# Changing a minibinder against a DUF1971 protein

The starting design was a 67-residue helical minibinder, modelled against strands and loops of a DUF1971 domain-containing protein from Alphaproteobacteria. Every structure and binding effect described here was computed, and none was measured.

Target sequence: MRKKLPDNVEKYSESPLFNEQTIPAKLASNHDLKAGVWGKVCVVSGILEYIIPGDPDEVHVIREGEHIISEPEQVHFVRSVGPVEFKVEFYR

Starting design: SEEARRILIRIMVKAQPGVPPANYREALTPEEVRRFKELLKTMSPEEAFKAWLKEDGNPWANFFPAS

Structure prediction before any mutation:
Amino acid sequence: MRKKLPDNVEKYSESPLFNEQTIPAKLASNHDLKAGVWGKVCVVSGILEYIIPGDPDEVHVIREGEHIISEPEQVHFVRSVGPVEFKVEFYR
Amino acid sequence: SEEARRILIRIMVKAQPGVPPANYREALTPEEVRRFKELLKTMSPEEAFKAWLKEDGNPWANFFPAS
Repeated sequence: MRKKLPDNVEKYSESPLFNEQTIPAKLASNHDLKAGVWGKVCVVSGILEYIIPGDPDEVHVIREGEHIISEPEQVHFVRSVGPVEFKVEFYR
Repeated sequence: SEEARRILIRIMVKAQPGVPPANYREALTPEEVRRFKELLKTMSPEEAFKAWLKEDGNPWANFFPAS
């Protein structure tokens, strides 16, 4: 079950649309959002994996029309599974 | 301003090739552009971009190296 955004946050920014060839290197390696900042990773087409590193890694598969909520300070990265288009919305 | 927006997009396209300029334009907010415009008053475009990425709460830092 995906976590929901808090009731009291609002979208204040969004990324451009990325694809499997344009995924920023920073997103493809361990990173986190600053305290108080929530992300909504929205897959427009294809398949994206959202990975929380660990023993074992926690892998979430996000398909077309789906999203996942990225919590503040949660270390994660993404990777494509074949062709994909996705964007990230930021809330605070 | 439109000039500041064009400068910012040009730098972004150079830093992250493959993303169409129109996609950056659609994603950038007026406030983000305004902050960049303020920085341009006192520094070069490249310096302004680096400083802009370092501003607290700027989510674009997630997509471009800060150095």

The binder's Val19, Tyr24, Ala27 and Trp60 gathered around target Pro16. From its fifth helix, Pro59 lay against target Tyr12, Ser13 and Phe90, while Phe63 occupied a mostly nonpolar patch nearby. Binder Gln16, Glu32, Gly57 and Ala61 supplied hydrogen bonds. Each variant was made from, and compared with, the best design up to that point, called the parent sequence.

1. G57D changed a binder loop glycine whose backbone hydrogen-bonded to target Tyr12. Predicted binding was improved, and the variant became the parent sequence. Asp57 rested against target Arg92 and formed a salt bridge with it, while the Tyr12 bond and binder Ala27's contact with target Ser15 disappeared. Pairing opposite charges probably outweighed those losses.

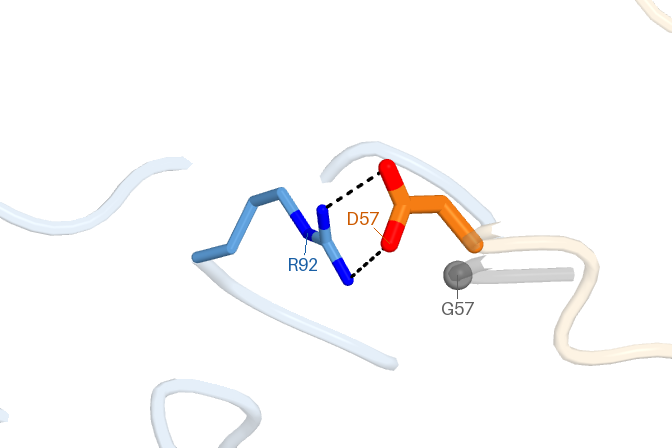
G57D beside target Arg92, with the old residue in gray, the new one in orange and the target in blue. The close-ups each come from a single predicted structure, whose polar contacts are dashed; the text counts only contacts that most of the models share.

2. E32D shortened a glutamate in the binder's third helix that hydrogen-bonded to target Ser13. The variant came out far behind in the prediction. Asp32 had no lasting contact with the target. It carried the same charge with one methylene less, which suggests that this position depended on reaching the serine hydroxyl.

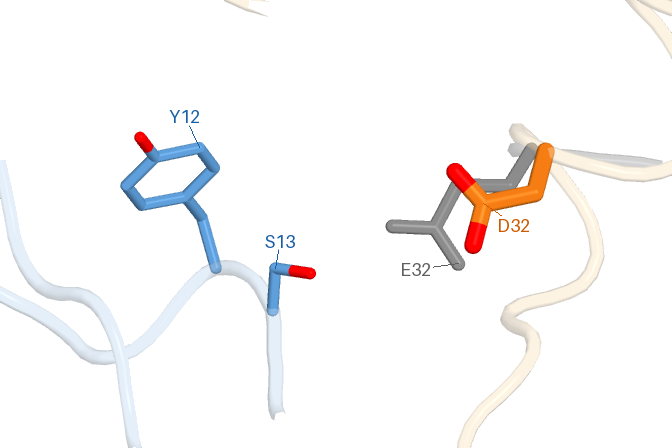
E32D with target Tyr12 and Ser13.

3. A27I enlarged an alanine in the binder's second helix that sat against target Glu14 and Pro16. The change was predicted to be strongly deleterious, and the complex could not be modelled reliably. The helix may have lain too close to the target here to accommodate a bulky, branched side chain.

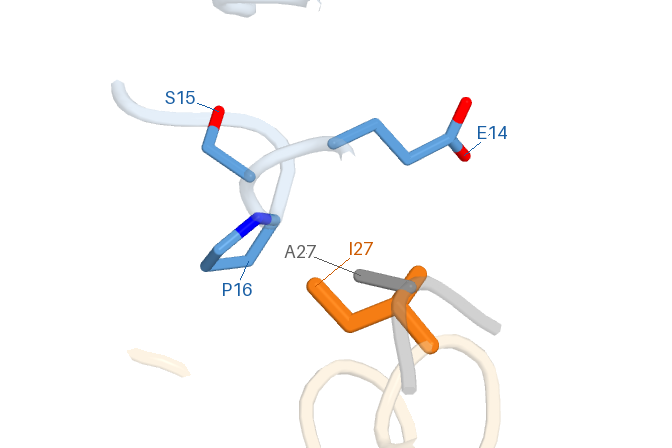
A27I with target Glu14, Ser15 and Pro16.

4. N23R and F63R introduced arginines at two binder sites. Asn23 had only grazed target Pro16 and Leu17, whereas Phe63 nestled among target Ser15, Phe18, Pro24, Leu27 and Phe90. Predicted binding was sharply reduced, with no dependable placement of the binder. Burying a charge in the phenylalanine's greasy patch would be costly, although Arg23 may also have contributed.

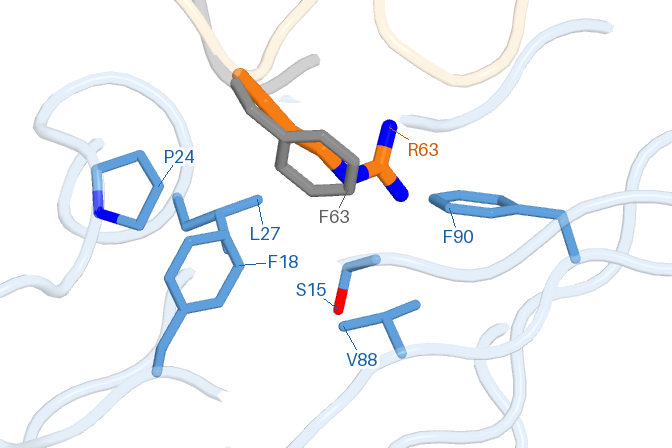
F63R overlaid on the parent's pose, with target Ser15, Phe18, Pro24, Leu27, Val88 and Phe90.

5. P59V replaced the binder proline lying against target Tyr12, Ser13 and Phe90. This variant was predicted to bind much more weakly. Yet Val59 touched the same residues, binder Asn23 gained a hydrogen bond to the backbone of target Leu17, and binder Ala27 regained target Ser15. The contacts did not explain the loss. Proline's ring restricts the backbone, so it may have held the fifth helix in a shape that valine could not maintain.

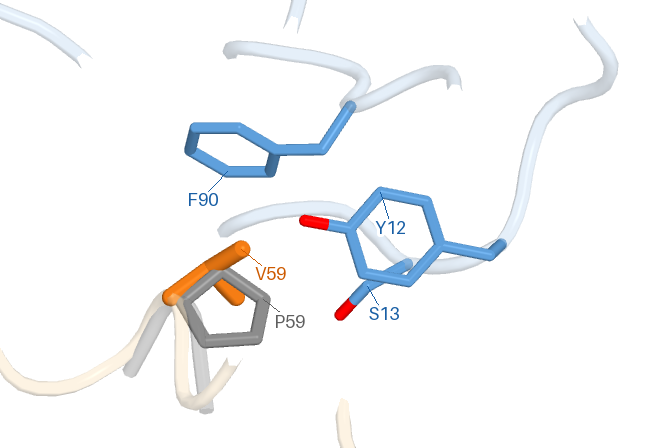
P59V with target Tyr12, Ser13 and Phe90.

6. P17D and N23L altered two binder residues at the rim of the interface: loop Pro17, which brushed target Thr22, and Asn23, which brushed target Pro16 and Leu17. The pair fell far behind in the prediction, and the binder's position became uncertain. Such light contacts offered little explanation. The loop may have needed proline's stiffness, or leucine may have fitted poorly.

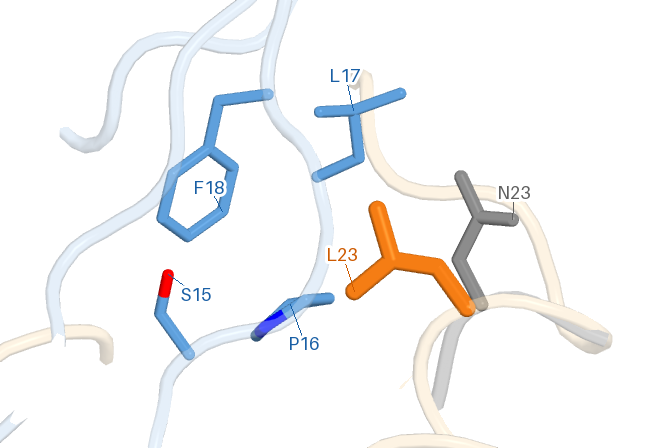
N23L overlaid on the parent's pose, with target Ser15, Pro16, Leu17 and Phe18.

7. Q16F and A27G changed the binder glutamine that hydrogen-bonded to the backbone of target Thr22 and the alanine against target Glu14 and Pro16. Together they were predicted to be highly deleterious, leaving no trustworthy model of the complex. Phenylalanine's side chain cannot make that hydrogen bond, and glycine both removes a methyl group and tends to loosen a helix. Either could have been responsible.

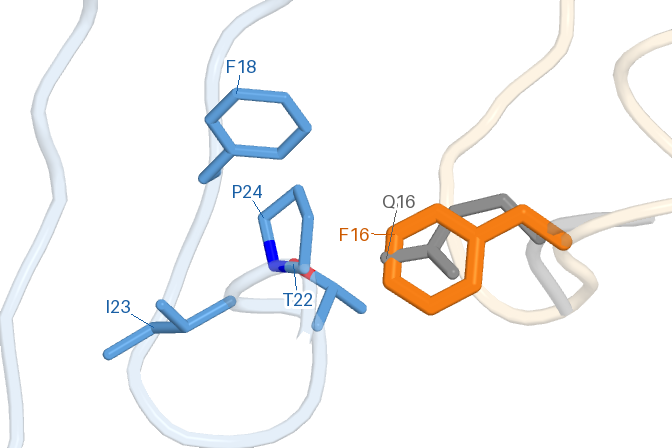
Q16F with target Phe18, Thr22, Ile23 and Pro24.

8. F63Y added a hydroxyl to the binder ring surrounded by target Ser15, Phe18, Pro24, Leu27 and Phe90. Predicted binding dropped steeply, and no reliable bound arrangement emerged. Because this change was made alone, it showed that keeping an aromatic ring was not enough in the model. The patch probably lacked either room or a hydrogen-bonding partner for the hydroxyl.

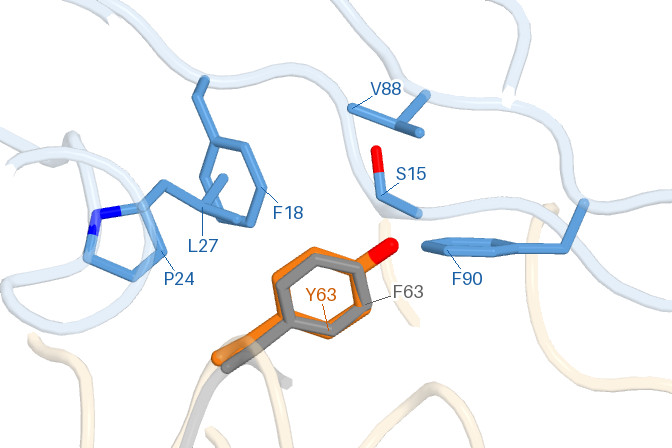
F63Y with target Ser15, Phe18, Pro24, Leu27, Val88 and Phe90.

9. P59S, N62Y and F63L all fell in the binder's fifth helix. Pro59 and Phe63 both leaned on target Phe90 and its surroundings, while Asn62 lightly touched target Lys26, Leu27, Leu33 and Phe90. The variant was predicted to bind far more weakly and could not be placed with confidence. Serine gave up proline's rigidity, leucine offered less surface than phenylalanine, and tyrosine added bulk, but their effects could not be separated.

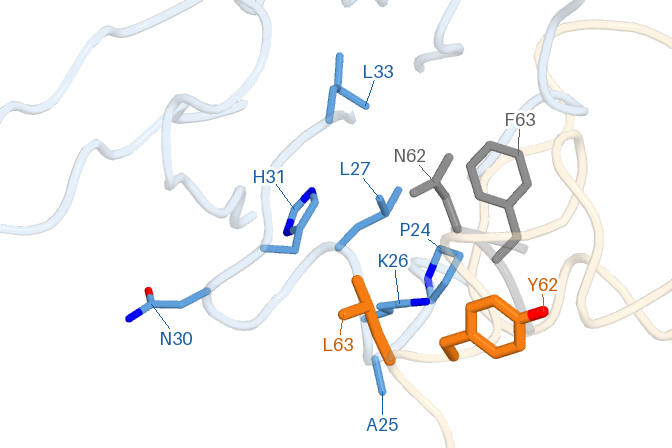
F63L and N62Y overlaid on the parent's pose, with target residues including Pro24, Lys26, Leu27 and Leu33.

10. Q16H and P21A replaced the binder glutamine bonded to the backbone of target Thr22 and a second-helix proline with no regular target contact. The combination was predicted to be beneficial and became the parent sequence. His16 kept the hydrogen bond and also settled against target Pro24, while Ala21 stayed clear of the target. A ring that can both hydrogen-bond and cover a proline plausibly suited this site, though Ala21 may have helped through the binder's fold.

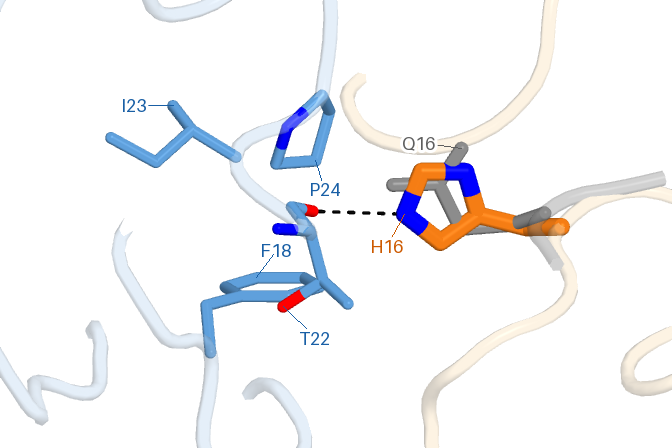
Q16H with target Phe18, Thr22, Ile23 and Pro24.

11. I11V trimmed a residue in the binder's first helix that had no persistent contact with the target. Predicted binding was essentially unchanged, so the parent sequence kept Ile11. Val11 also stayed out of the interface, and the fold presumably tolerated one similar nonpolar residue in place of another.

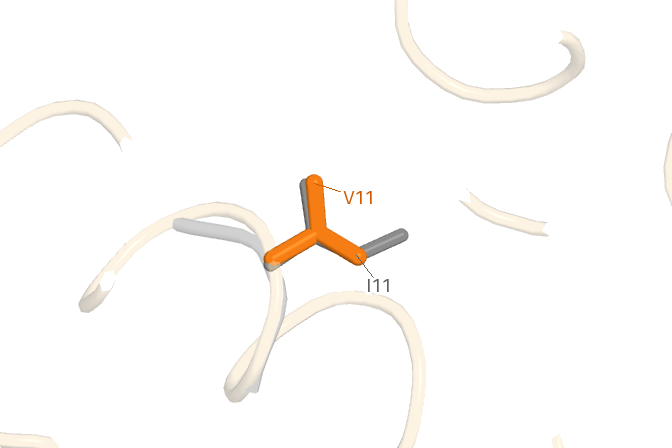
I11V, with no target residue near enough to be drawn.

12. P59G removed the binder's proline ring from beside target Tyr12, Ser13 and Phe90. The prediction put this variant far behind. Gly59 only skimmed those residues, and added contacts from binder Asp57 to target Arg92 and binder Asn62 to target Phe90 did not compensate. Since valine had kept the contacts and also fared badly, proline's shape and rigidity probably mattered beyond the surface it covered.

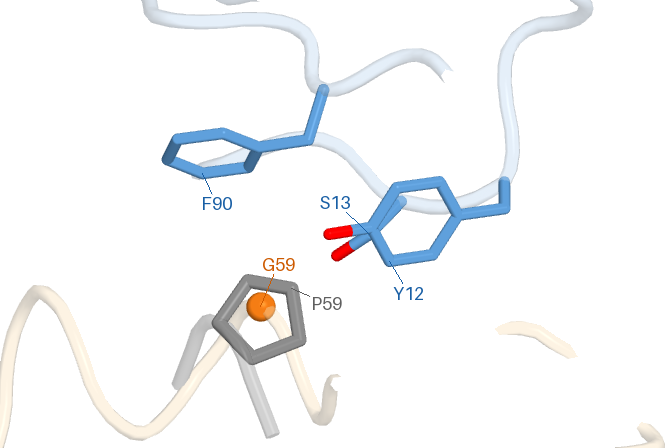
P59G with target Tyr12, Ser13 and Phe90.

13. E26G and A27V changed neighbors in the binder's second helix. Glu26 had grazed target Glu14, and Ala27 had rested on target Glu14 and Pro16. Predicted binding was reduced. Gly26 lost touch with the target, Val27 added target Ser15 to the alanine's contacts, and binder His16 gained packing against target Thr22. More contact thus brought no benefit, perhaps because glycine and valine both favor helices less than the residues they replaced.

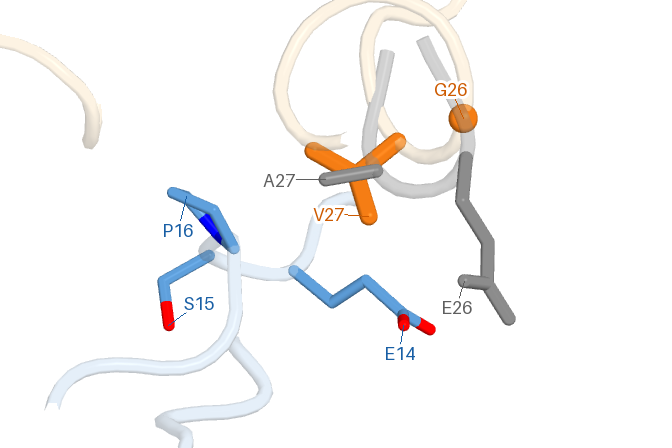
A27V and E26G with target Glu14, Ser15 and Pro16.

14. V19F and N62D changed a binder loop valine tucked against target Pro16, Phe18 and Thr22, and an asparagine that by now hydrogen-bonded to target Lys26. The pair was predicted to be severely deleterious, with no well-defined complex. Phenylalanine may have overfilled the valine's space. Aspartate might seem a natural partner for lysine, but it cannot donate hydrogen bonds as asparagine does, and its own effect remained unknown.

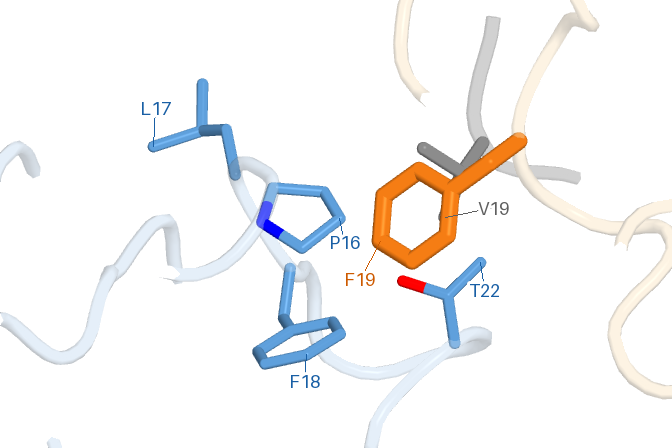
V19F with target Pro16, Leu17, Phe18 and Thr22.

15. I11V, T29S and K50R were conservative changes to the binder. Loop Thr29 had just reached target Tyr12, while Ile11 and fourth-helix Lys50 had no sustained target contact. The variant came out ahead in the prediction and became the parent sequence. None of the new residues consistently touched the target, so their contacts did not explain the gain. I11V alone had been neutral, which pointed to Ser29, Arg50 or the combination, possibly acting through the binder's own structure.

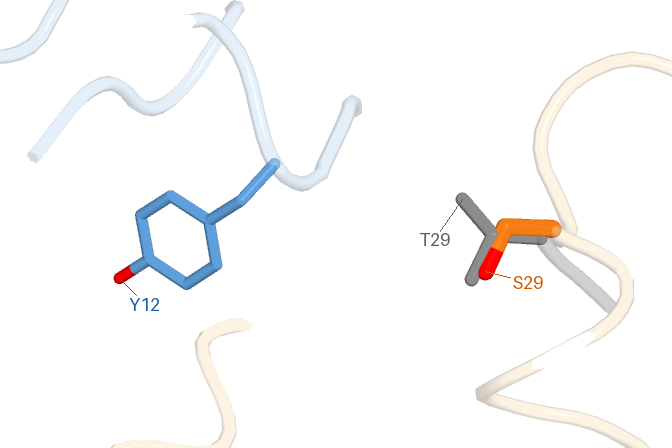
T29S with target Tyr12.

16. N23W put the largest side chain where the binder's asparagine made glancing contact with target Pro16 and Leu17. Much weaker binding was predicted, and the binder had no convincing placement. Arginine and leucine here had also accompanied large losses, although alongside other changes. All are bigger than asparagine, so this rim position may have had less room than its light contacts implied.

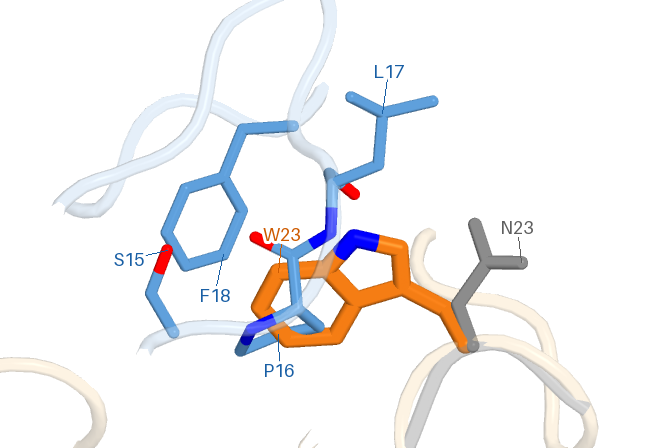
N23W overlaid on the parent's pose, with target Ser15, Pro16, Leu17 and Phe18.

17. E32N and W60H replaced the binder glutamate bonded to target Ser13 and the tryptophan lying on target Pro16. Predicted binding was greatly reduced. Asn32 made no stable target contact, and His60 left Pro16 and only brushed target Ser13 and Glu14, although binder Asp57 gained a backbone hydrogen bond to target Tyr12. Asparagine was probably too short, as aspartate had seemed to be, and the smaller ring may have added to the loss.

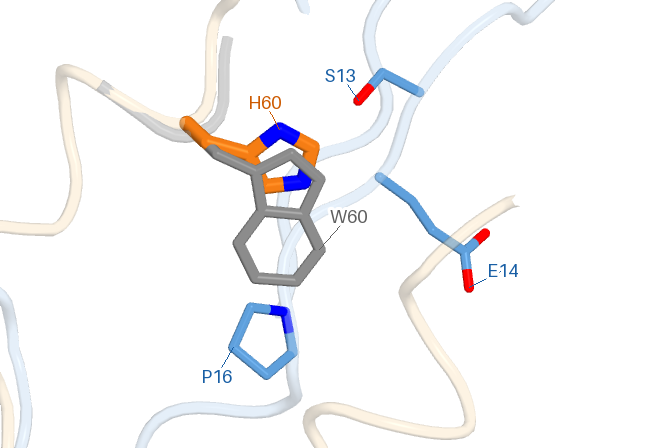
W60H with target Ser13, Glu14 and Pro16.

18. P59Q, N62D and F63R changed the binder's fifth helix where Pro59 met target Tyr12, Ser13 and Phe90, Asn62 bonded to and lay along target Lys26, and Phe63 filled the nonpolar patch. The variant finished far behind in the prediction, without a credible bound structure. Losing the proline and burying an arginine were both likely costs, so the result said little about Asp62.

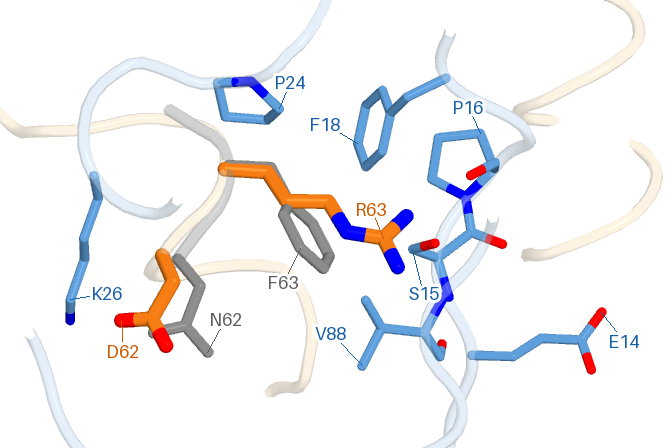
F63R and N62D overlaid on the parent's pose, with target residues including Phe18, Pro24, Lys26 and Val88.

19. H16N replaced the binder histidine that hydrogen-bonded to the backbone of target Thr22 and rested on target Pro24. The change was predicted to be strongly deleterious. Asn16 kept the hydrogen bond but not the Pro24 contact. Binder Asn62 also lost its packing against target Lys26, while binder Asp57 gained contact with target Arg92. The hydrogen bond alone was apparently insufficient: histidine's ring probably added useful surface, and asparagine, being shorter than the original glutamine, may have shifted the loop.

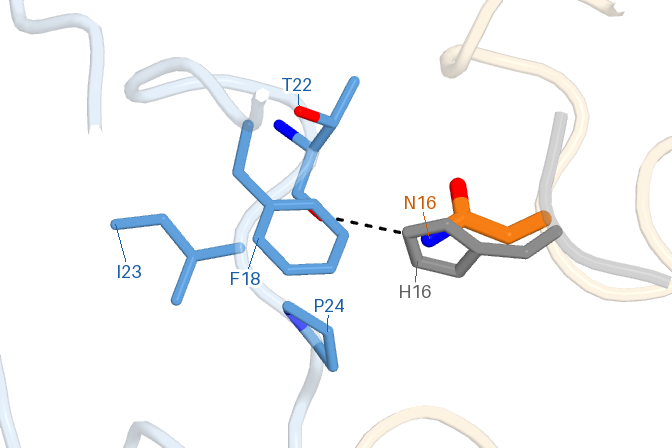
H16N with target Phe18, Thr22, Ile23 and Pro24.

The best design overall was variant 15, which carried I11V, Q16H, P21A, T29S, K50R and G57D. It was predicted to bind much more tightly than the starting design, with a confidently modelled interface.

Final design: SEEARRILIRVMVKAHPGVPAANYREALSPEEVRRFKELLKTMSPEEAFRAWLKEDDNPWANFFPAS

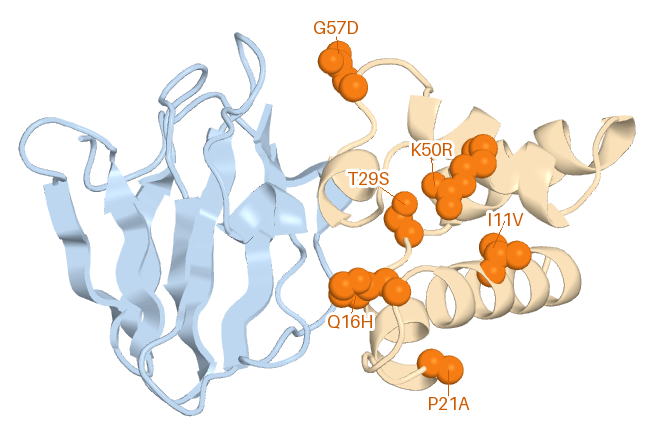
The final complex, with the target in pale blue, the binder in pale orange and the side chains that differ from the start as orange spheres.

Against this target, the predictions favor closely fitted nonpolar side chains at the center of the interface. The clearest preferences were phenylalanine at binder position 63, against target Phe18, Pro24, Leu27 and Phe90, and proline at 59, beside target Tyr12, Ser13 and Phe90. Around target Pro16, the best design kept Val19, Tyr24, Ala27 and Trp60. Of these, only position 27 was changed alone, and there alanine was favored over isoleucine. Tyr24 was never varied.

For polar contacts, the predictions favor side chains of the right reach: glutamate at binder position 32 for target Ser13, and histidine at 16 to bond with target Thr22 while covering target Pro24. Binder Asn62 bonded to target Lys26 but was never changed alone. Aspartate was preferred to glycine at 57, although it ended up against target Lys34, so its early salt bridge with target Arg92 should not be treated as essential.

The predictions argue against bulk at binder positions 23 and 27, a polar group at 63, replacing the proline at 59, and shortening the side chain at 32 or using asparagine at 16. They also caution against judging a design by its contacts alone, since some variants gained contacts and still came out behind.